Client: My target is Immunity protein 35 from Flavobacteriales: MLTEQQVIEIAEKYVKKRSAKSKYDLVILDNEAIKKPYGIIFFYNTKKYNDTRNDDDNTLLGNAPFLLENKTGNIVVFGTSKSEEYYIQEYEAGRFTNILGLNSSLE

The starting nanobody is: QVQLVESGGGLVQPGGSLRLSCVASGFTFSGSSFRPAGWFRQAPGKEREGLSLIAGDTDGTTSYSDSVKGRFTISRDNAKNTVYLQMNSLKPEDTAVYYCVARAKEGSRSYDYWGQGTQVTVSS

Predicted starting complex, target first:
């Protein structure tokens, strides 16, 4: 069972890897994470949007939230075509069959 | 009720061109600088790939992935509430379902509208 800090560190590495593949400085959004008994669901965007929370800075598409499982350290990528509640329900019911992430958000 | 409807897909030979259209209803691509729209694609057995984005403002700042930069051009016709993807110099690797995507809510952290997709097949 990973600690909360270990989960956060893995999630930050994931977002940094995505940032390195893109033209964007990507960060985990402050104060948006959803804690569950099985892990943490993280949201990410540009550093600029995280810092300003100005809608003019909200310029990404397809930046899907992701779950970091605390037992395994696995990353489960959700989607943006439904609410996060929908994806959480599908994951908890064992019906979430599309765990492959986006290759990247738009650069 | 919001809908994004893609059209213009089909079968084309390598080196050919196609123009995809995405018409929105119940939603306006322009009228807020905060609502980007763009194109994604997904080939069988592969992850979805973001291709291009156009900002919602009147200037319509554009961006492209390295895989399509120089070959694909995104544009928007505000009067027709339509976003286009002009695809030139098509390769077999461009074979995929192409999706129109737009940010659903101002300030939304994780919700976009997605079209049902249009198939593009590049084959001899």
């Amino acid at each position: 069972m990973l600690t909360e800090q270990q989960v956060i560190e893995i999630a930050e590495k994931y977002v940094k890897k995505r940032s390195a593949k893109s033209k964007y400085d990507l960060v985990i959004l402050d104060n948006e994470a959803i804690k569950k008994p099985y892990g943490i669901i993280f949201f990410y965007n540009t550093k600029k949007y995280n810092d300003t929370r100005n809608d003019d800075d909200n310029t990404l598409l397809g930046n899907a939230p992701f779950l970091l499982e605390n037992k395994t350290g696995n990353i489960v990528v959700f989607g943006t075509s439904k609410s996060e509640e929908y994806y959480i329900q599908e994951y908890e019911a064992g019906r979430f069959t599309n765990i492959l992430g986006l290759n990247s958000s738009l650069e | 009720q919001v809908q994004l409807v893609e059209s213009g897909g089909g079968l084309v030979q390598p080196g050919g061109s196609l123009r995809l259209s995405c018409v929105a209803s119940g939603f306006t691509f322009s009228g807020s600088s905060f609502r980007p729209a763009g194109w994604f694609r997904q080939a069988p057995g592969k992850e979805r790939e973001g291709l291009s984005l156009i900002a919602g403002d009147t200037d319509g700042t554009t961006s492209y992935s390295d895989s399509v930069k120089g070959r694909f051009t995104i544009s928007r016709d505000n009067a027709k509430n339509t976003v286009y993807l002009q695809m030139n110099s098509l390769k077999p690797e461009d074979t995929a379902v192409y999706y129109c995507v737009a940010r659903a809510k101002e300030g939304s952290r994780s919700y976009d509208y997605w079209g049902q997709g249009t198939q593009v097949t590049v084959s001899s």

How does it sit, numbering each chain sequentially?

Consultant: CDR3 supplies most contacts. Its Arg103 hydrogen-bonds to target Asn58, Leu60 and Asn63, its Asp112 to target Gly62 and Thr80, and its Arg109 pairs with target Glu32 and Glu84. Binder Pro36, Phe40 and Leu53 gather around target Leu61. Every structure and binding outcome here is computed, not measured.

Client: How do the binder replacements Phe34→Met and Asp112→Glu alter the interaction?

Consultant: They diminish it, by prediction. Glu112 keeps aspartate's hydrogen bonds, but Met34 meets target Asp55 instead of Asp56, the pose shifts, and binder Arg103 loses its bond to target Asn58. Either replacement could be responsible.

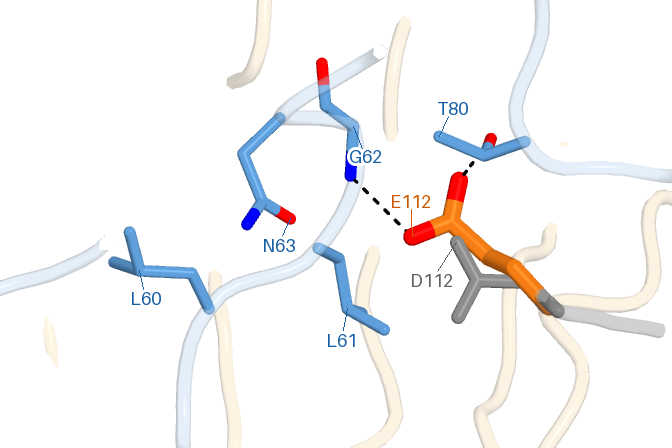
Asp112→Glu near target Gly62 and Thr80, with the old side chain gray, the new orange and target residues blue. In every panel, a dashed line is a polar contact in that particular model; the description keeps to bonds found in a majority of the models.

Client: Should I expect Phe34→Arg, Glu106→Tyr and Ser110→Met to change binding?

Consultant: Expect about the same. Tyr106 removes a negative charge near target Asp55, which Met110 now touches, but binder Arg109 loses target Glu32 and Phe43. Gains and losses may cancel, and the start remains the working design.

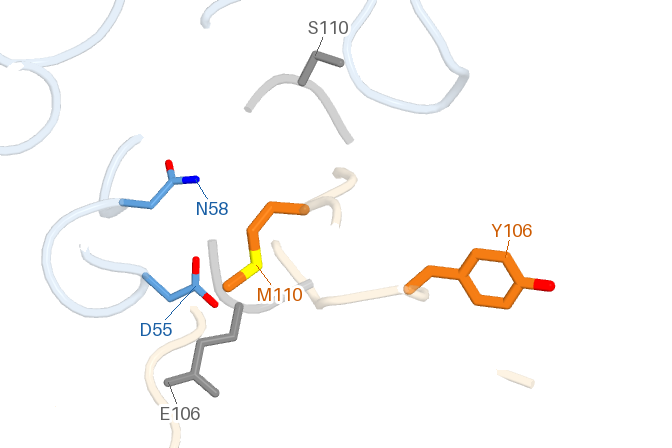
Ser110→Met and Glu106→Tyr near target Asp55 and Asn58, with the old binder laid onto the new pose.

Client: Does the mutant with Pro36→Ala, Thr58→Pro and Asp112→Val outperform the working design?

Consultant: Yes, it is predicted to, and it takes over. Ala36 keeps target Thr59 but releases Leu61, which Val112 now touches, while binder Pro58 has no lasting contact. The pose shifts, linking binder Arg35 to target Asp55's backbone and binder Glu47 to target Lys21. That reseating may explain the gain.

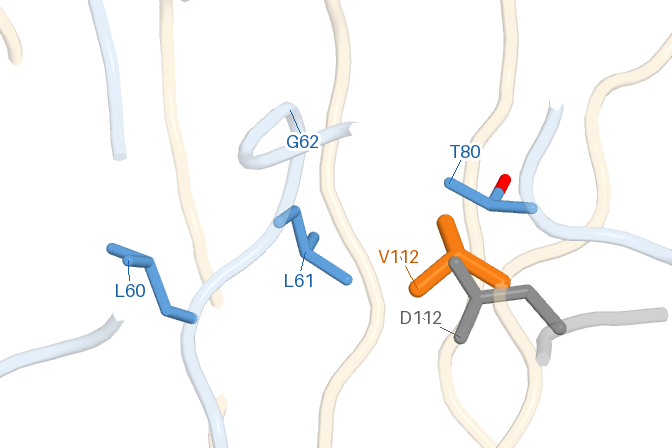
Asp112→Val near target Leu61, Gly62 and Thr80.

Client: Would Gly38→Glu, Arg109→Ser and Tyr113→Arg strengthen or weaken binding?

Consultant: They are predicted to weaken it greatly, leaving no reliable pose. Ser109 cannot keep arginine's salt bridges to target Glu84 and Glu85, Tyr113 had rested against target Ser81, and Glu38 may force charge beside the target's hydrophobic Leu61.

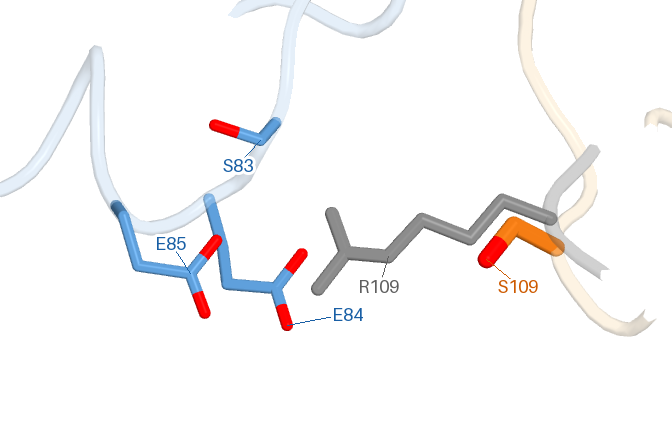
Arg109→Ser overlaid on the earlier pose, near target Glu84 and Glu85.

Client: Do Ala102→Ser and Arg109→Lys push affinity up or down?

Consultant: Up, by prediction, making this the working design. Binder position 102 still only grazes target Leu61, and Lys109 gives up the salt bridges to target Glu84 and Glu85, so the contacts don't explain the gain.

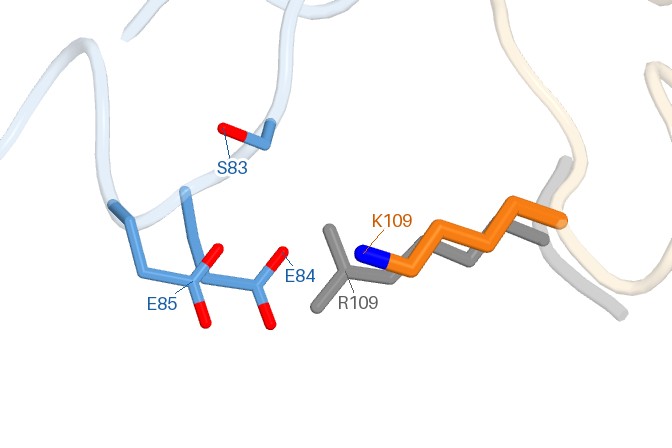
Arg109→Lys near target Glu84 and Glu85.

Client: Do Lys109→Arg and Ser110→Phe favor binding or disfavor it?

Consultant: Neither, the prediction suggests, so they aren't adopted. Arg109 regains target Glu84 and Glu85, and Phe110 lies against target Asp55 and Asn58. Binder Val112 loses target Leu61, perhaps offsetting those additions.

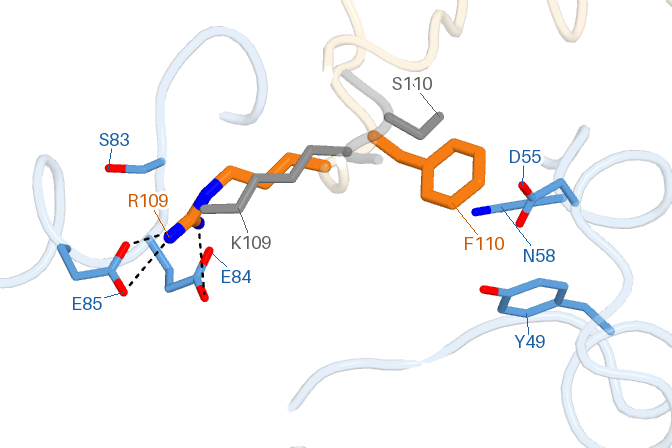
Lys109→Arg and Ser110→Phe with target Asp55, Asn58, Glu84 and Glu85.

Client: What do Arg35→Ser, Arg103→Ser and Lys105→Arg do to the interaction?

Consultant: They sharply diminish predicted binding, and the placement becomes uncertain. Binder Arg35 and Lys105 had held target Asp55, while Arg103 bonded to target Leu60 and Asn63. Serine is probably too short to substitute for either arginine.

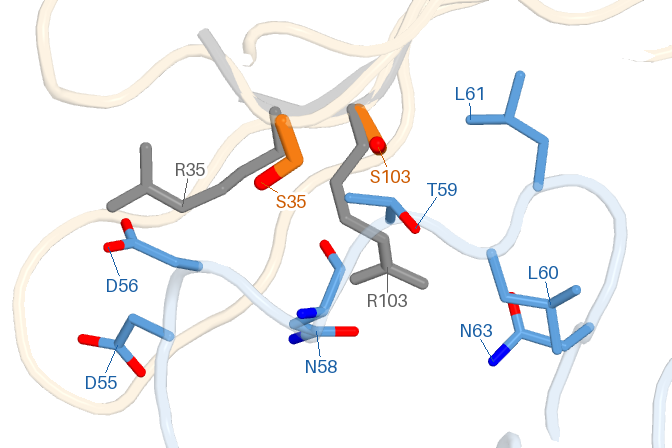
Arg103→Ser and Arg35→Ser overlaid on the earlier pose, near target Asp55, Leu60 and Asn63.

Client: Would Arg35→Ser with Arg103→Phe leave binding intact?

Consultant: No, expect it to be far worse, with no dependable pose. Phenylalanine offers bulk but cannot donate arginine's hydrogen bonds to the target loop. Binder Arg35 goes too, so the blame cannot be divided.

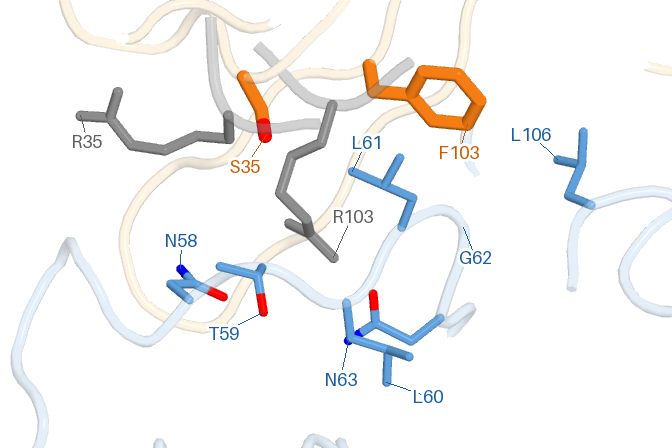
Arg103→Phe and Arg35→Ser with target Asn58, Leu60 and Asn63.

Client: Is it correct that Arg35→Asp with Ala55→Tyr beats the working design?

Consultant: No, it is predicted to underperform badly, without settling into a clear position. Binder Asp35 could repel target Asp55, and tyrosine may crowd target Thr59, which the alanine only brushed.

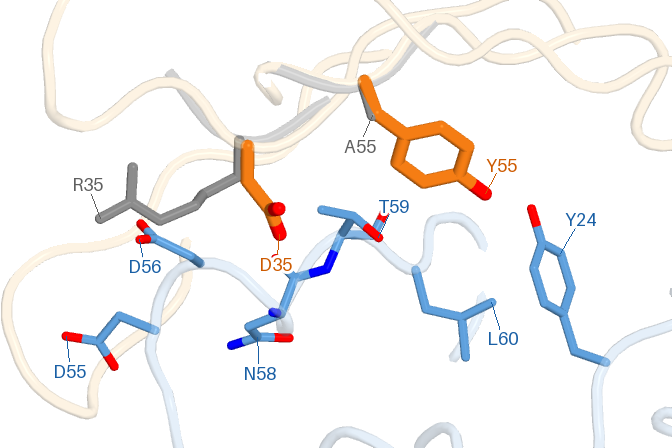
Arg35→Asp and Ala55→Tyr overlaid on the earlier pose, near target Asp55 and Thr59.

Client: Do Ala36→Gly, Leu53→Lys and Arg103→Lys strengthen or weaken binding?

Consultant: They weaken predicted binding greatly. In a shifted pose, Gly36 loses target Thr59, and Lys103 bonds to target Asn58 and Leu60 but misses Asn63, perhaps lacking arginine's branched reach. Lys53 gains hydrogen bonds but brings charge beside target Leu61.

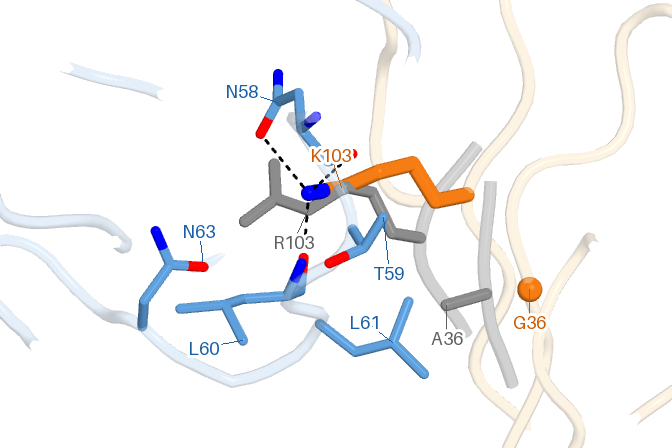
Arg103→Lys and Ala36→Gly near target Asn58, Thr59 and Asn63.

Client: In your opinion, which way do Ala36→Val and Asp57→His move affinity?

Consultant: Far down, as modelled. Val36 adds contact with target Leu61, His57 merely skims target Asp56, and binder Arg35 loses its bond to target Asp55's backbone. Branched valine might displace its neighbor, though this mutant doesn't isolate it.

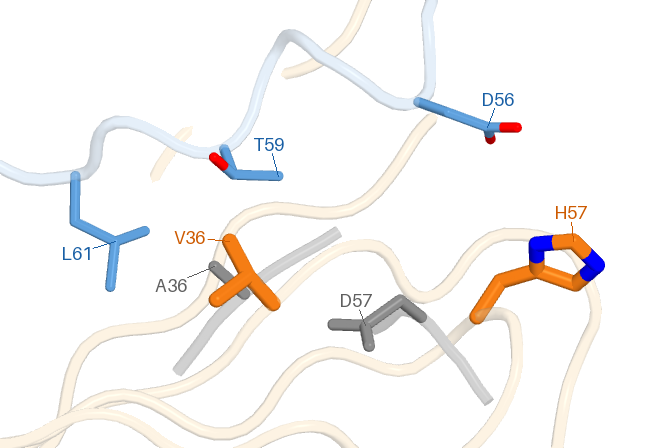
Ala36→Val and Asp57→His near target Asp56, Thr59 and Leu61.

Client: Are Ala36→Trp, Ala37→Met and Tyr111→Trp favorable or unfavorable?

Consultant: Strongly unfavorable in the prediction, which yields no trustworthy arrangement. The alanines sat by target Thr59 and Leu61, and Tyr111 against target Ser81 and Lys82. Larger side chains may not fit.

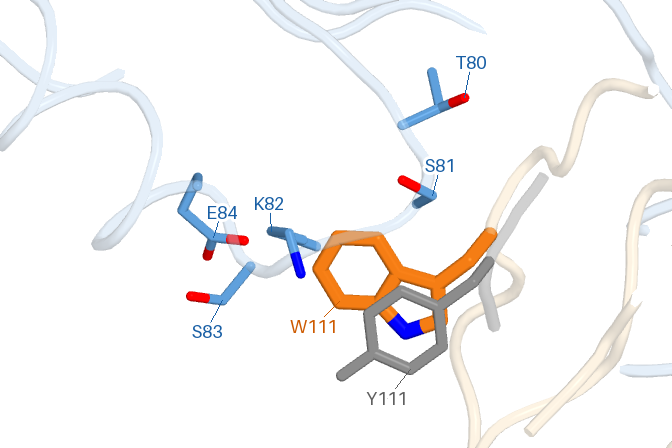
Tyr111→Trp overlaid on the earlier pose, near target Ser81 and Lys82.

Client: How do Arg35→Gly, Leu53→Tyr and Lys105→Glu alter the interaction?

Consultant: The computed interaction is much diminished, and its geometry unresolved. Both positive charges by target Asp55 disappear and a negative one arrives, probably causing repulsion. Tyr53 may also fit target Leu61 less well than leucine.

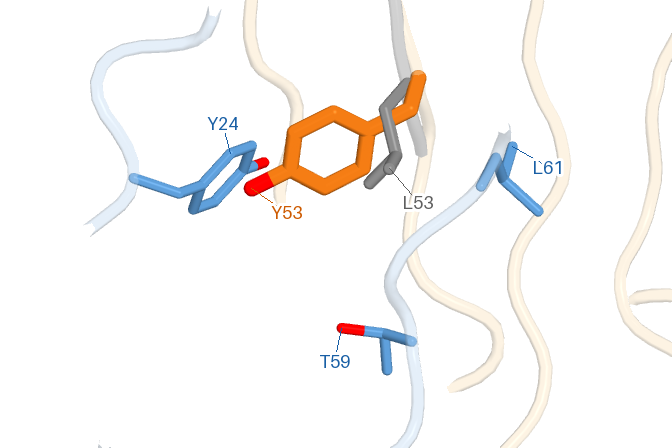
Leu53→Tyr overlaid on the earlier pose, near target Tyr24, Thr59 and Leu61.

Client: Should I expect Lys109→Arg, Ser110→Phe and Val112→Asp to change binding?

Consultant: Expect a change for the better; this becomes the working design. Arg109 pairs with target Glu84 and Glu85, Phe110 meets target Asp55 and Asn58, and Asp112 hydrogen-bonds to target Gly62 and Thr80. The first two replacements were neutral together, which points to aspartate here, probably through polar bonds that valine's side chain cannot make.

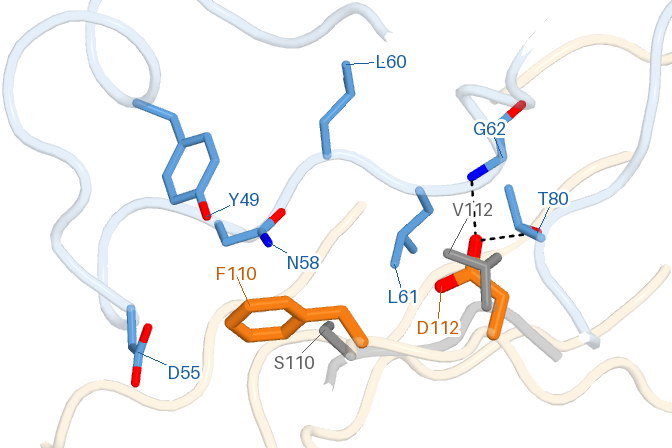
Val112→Asp and Ser110→Phe with target Asp55, Asn58, Gly62 and Thr80.

Client: Does the mutant with Ala36→Pro, Lys105→Arg and Phe110→Ser outperform it?

Consultant: No, it is predicted to underperform. Pro36 reaches target Leu61, Arg105 pairs with target Glu84 instead of Asp55, and the pose shifts. Binder positions 35 and 110 also release target Asp55, a plausible cost.

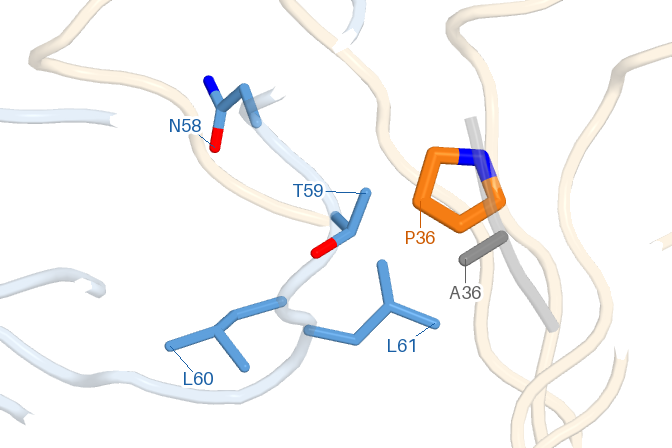
Ala36→Pro near target Thr59 and Leu61.

Client: Would Arg35→Ser, Ala36→Gln and Arg103→Thr strengthen or weaken binding?

Consultant: They are predicted to weaken it severely, and no convincing pose emerges. Serine and threonine probably cannot reach the arginines' partners, including target Asp55 and Asn63, while glutamine may crowd target Thr59.

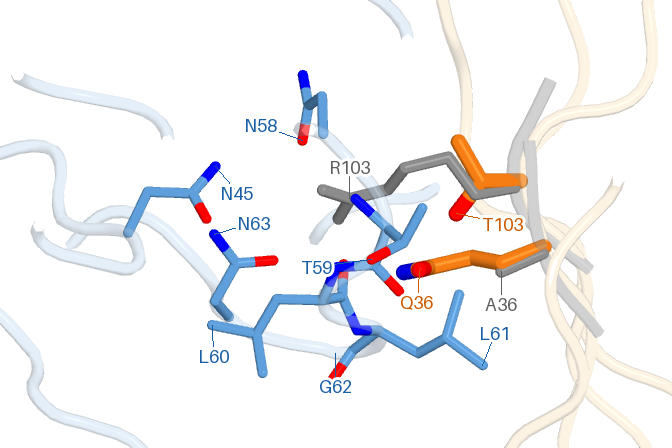
Arg103→Thr and Ala36→Gln overlaid on the earlier pose, near target Asn58, Thr59 and Asn63.

Client: Do Arg35→Tyr, Phe110→Tyr and Tyr111→Ala push affinity up or down?

Consultant: Steeply down, by prediction. Tyr35 touches target Asp55 without arginine's hydrogen bond, and Tyr110 keeps only target Asn58. Ala111 loses the ring that lay against target Lys82. These losses may add up.

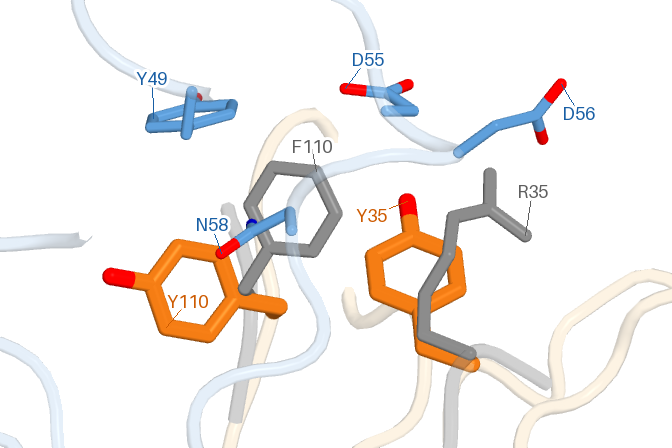
Arg35→Tyr and Phe110→Tyr near target Asp55 and Asn58.

Client: Do Gly38→Arg and Arg109→Lys favor binding or disfavor it?

Consultant: They heavily disfavor modelled binding. Lys109 keeps the salt bridges, whereas Arg38 presses against target Leu61 and binder Leu53 loses that contact. Since lysine was tolerated earlier, the bulky, charged Arg38 is the likelier cause.

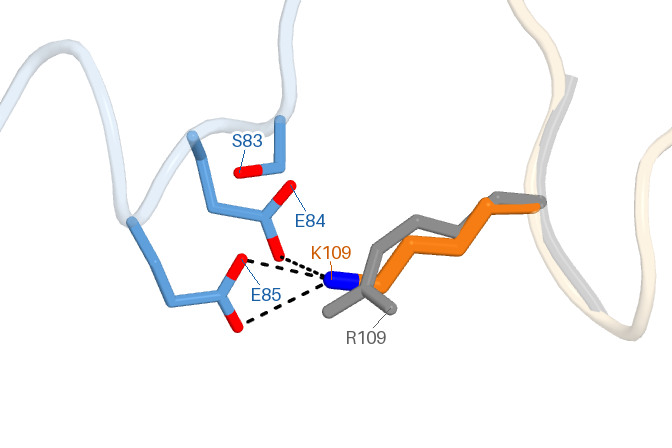
Arg109→Lys beside target Ser83, Glu84 and Glu85.

Client: How do Arg35→Tyr, Gly38→Ala and Phe110→Leu affect the interaction?

Consultant: It is predicted to be far weaker, with no secure placement. Binder Arg35 and Phe110 had both engaged target Asp55, and even alanine may be too large beside target Leu61. Their effects cannot be separated.

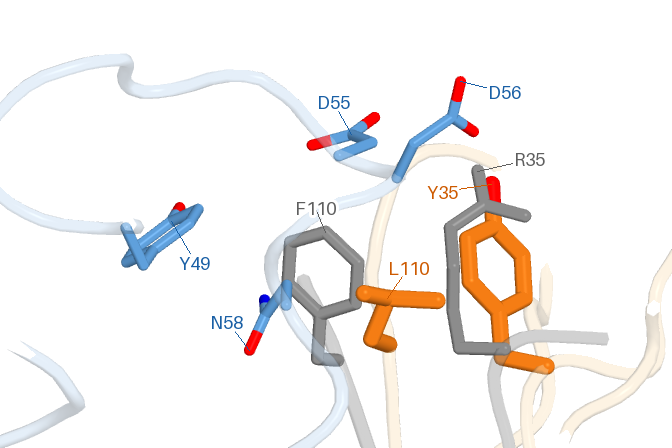
Arg35→Tyr and Phe110→Leu near target Asp55 and Asn58.

Client: Which design comes out best overall?

Consultant: The working design, predicted to bind far better than the start: QVQLVESGGGLVQPGGSLRLSCVASGFTFSGSSFRAAGWFRQAPGKEREGLSLIAGDPDGTTSYSDSVKGRFTISRDNAKNTVYLQMNSLKPEDTAVYYCVSRAKEGSRFYDYWGQGTQVTVSS

It carries Pro36→Ala, Thr58→Pro, Ala102→Ser and Ser110→Phe, with Arg109 and Asp112 back as they began. Its interface is confidently modelled.

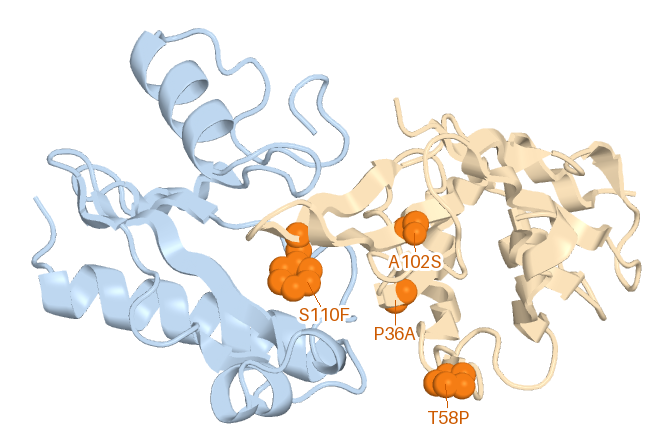
The final complex, target pale blue and binder pale orange, with side chains that differ from the start as orange spheres.

Client: So what does this target want from a binder?

Consultant: The predictions favor hydrogen bonds to its loops: binder Arg103 to target Asn58, Leu60 and Asn63, and binder Asp112 to target Gly62 and Thr80. They favor surrounding target Asp55 with the binder's positive Arg35 and Lys105 and aromatic Phe110, and target Leu61 with the binder's hydrophobic Phe40, Leu53 and Val101. Binder Tyr111 covers target Lys82, and either arginine or lysine seems acceptable at binder position 109, facing target Glu84 and Glu85.

Because the replacements come in groups, individual preferences are inferences. Still, the predictions favor keeping binder positions 36 and 38 small, as alanine and glycine, and they argue against removing binder Arg35 or Arg103, placing acids near target Asp55, or pushing bulk or charge against target Leu61.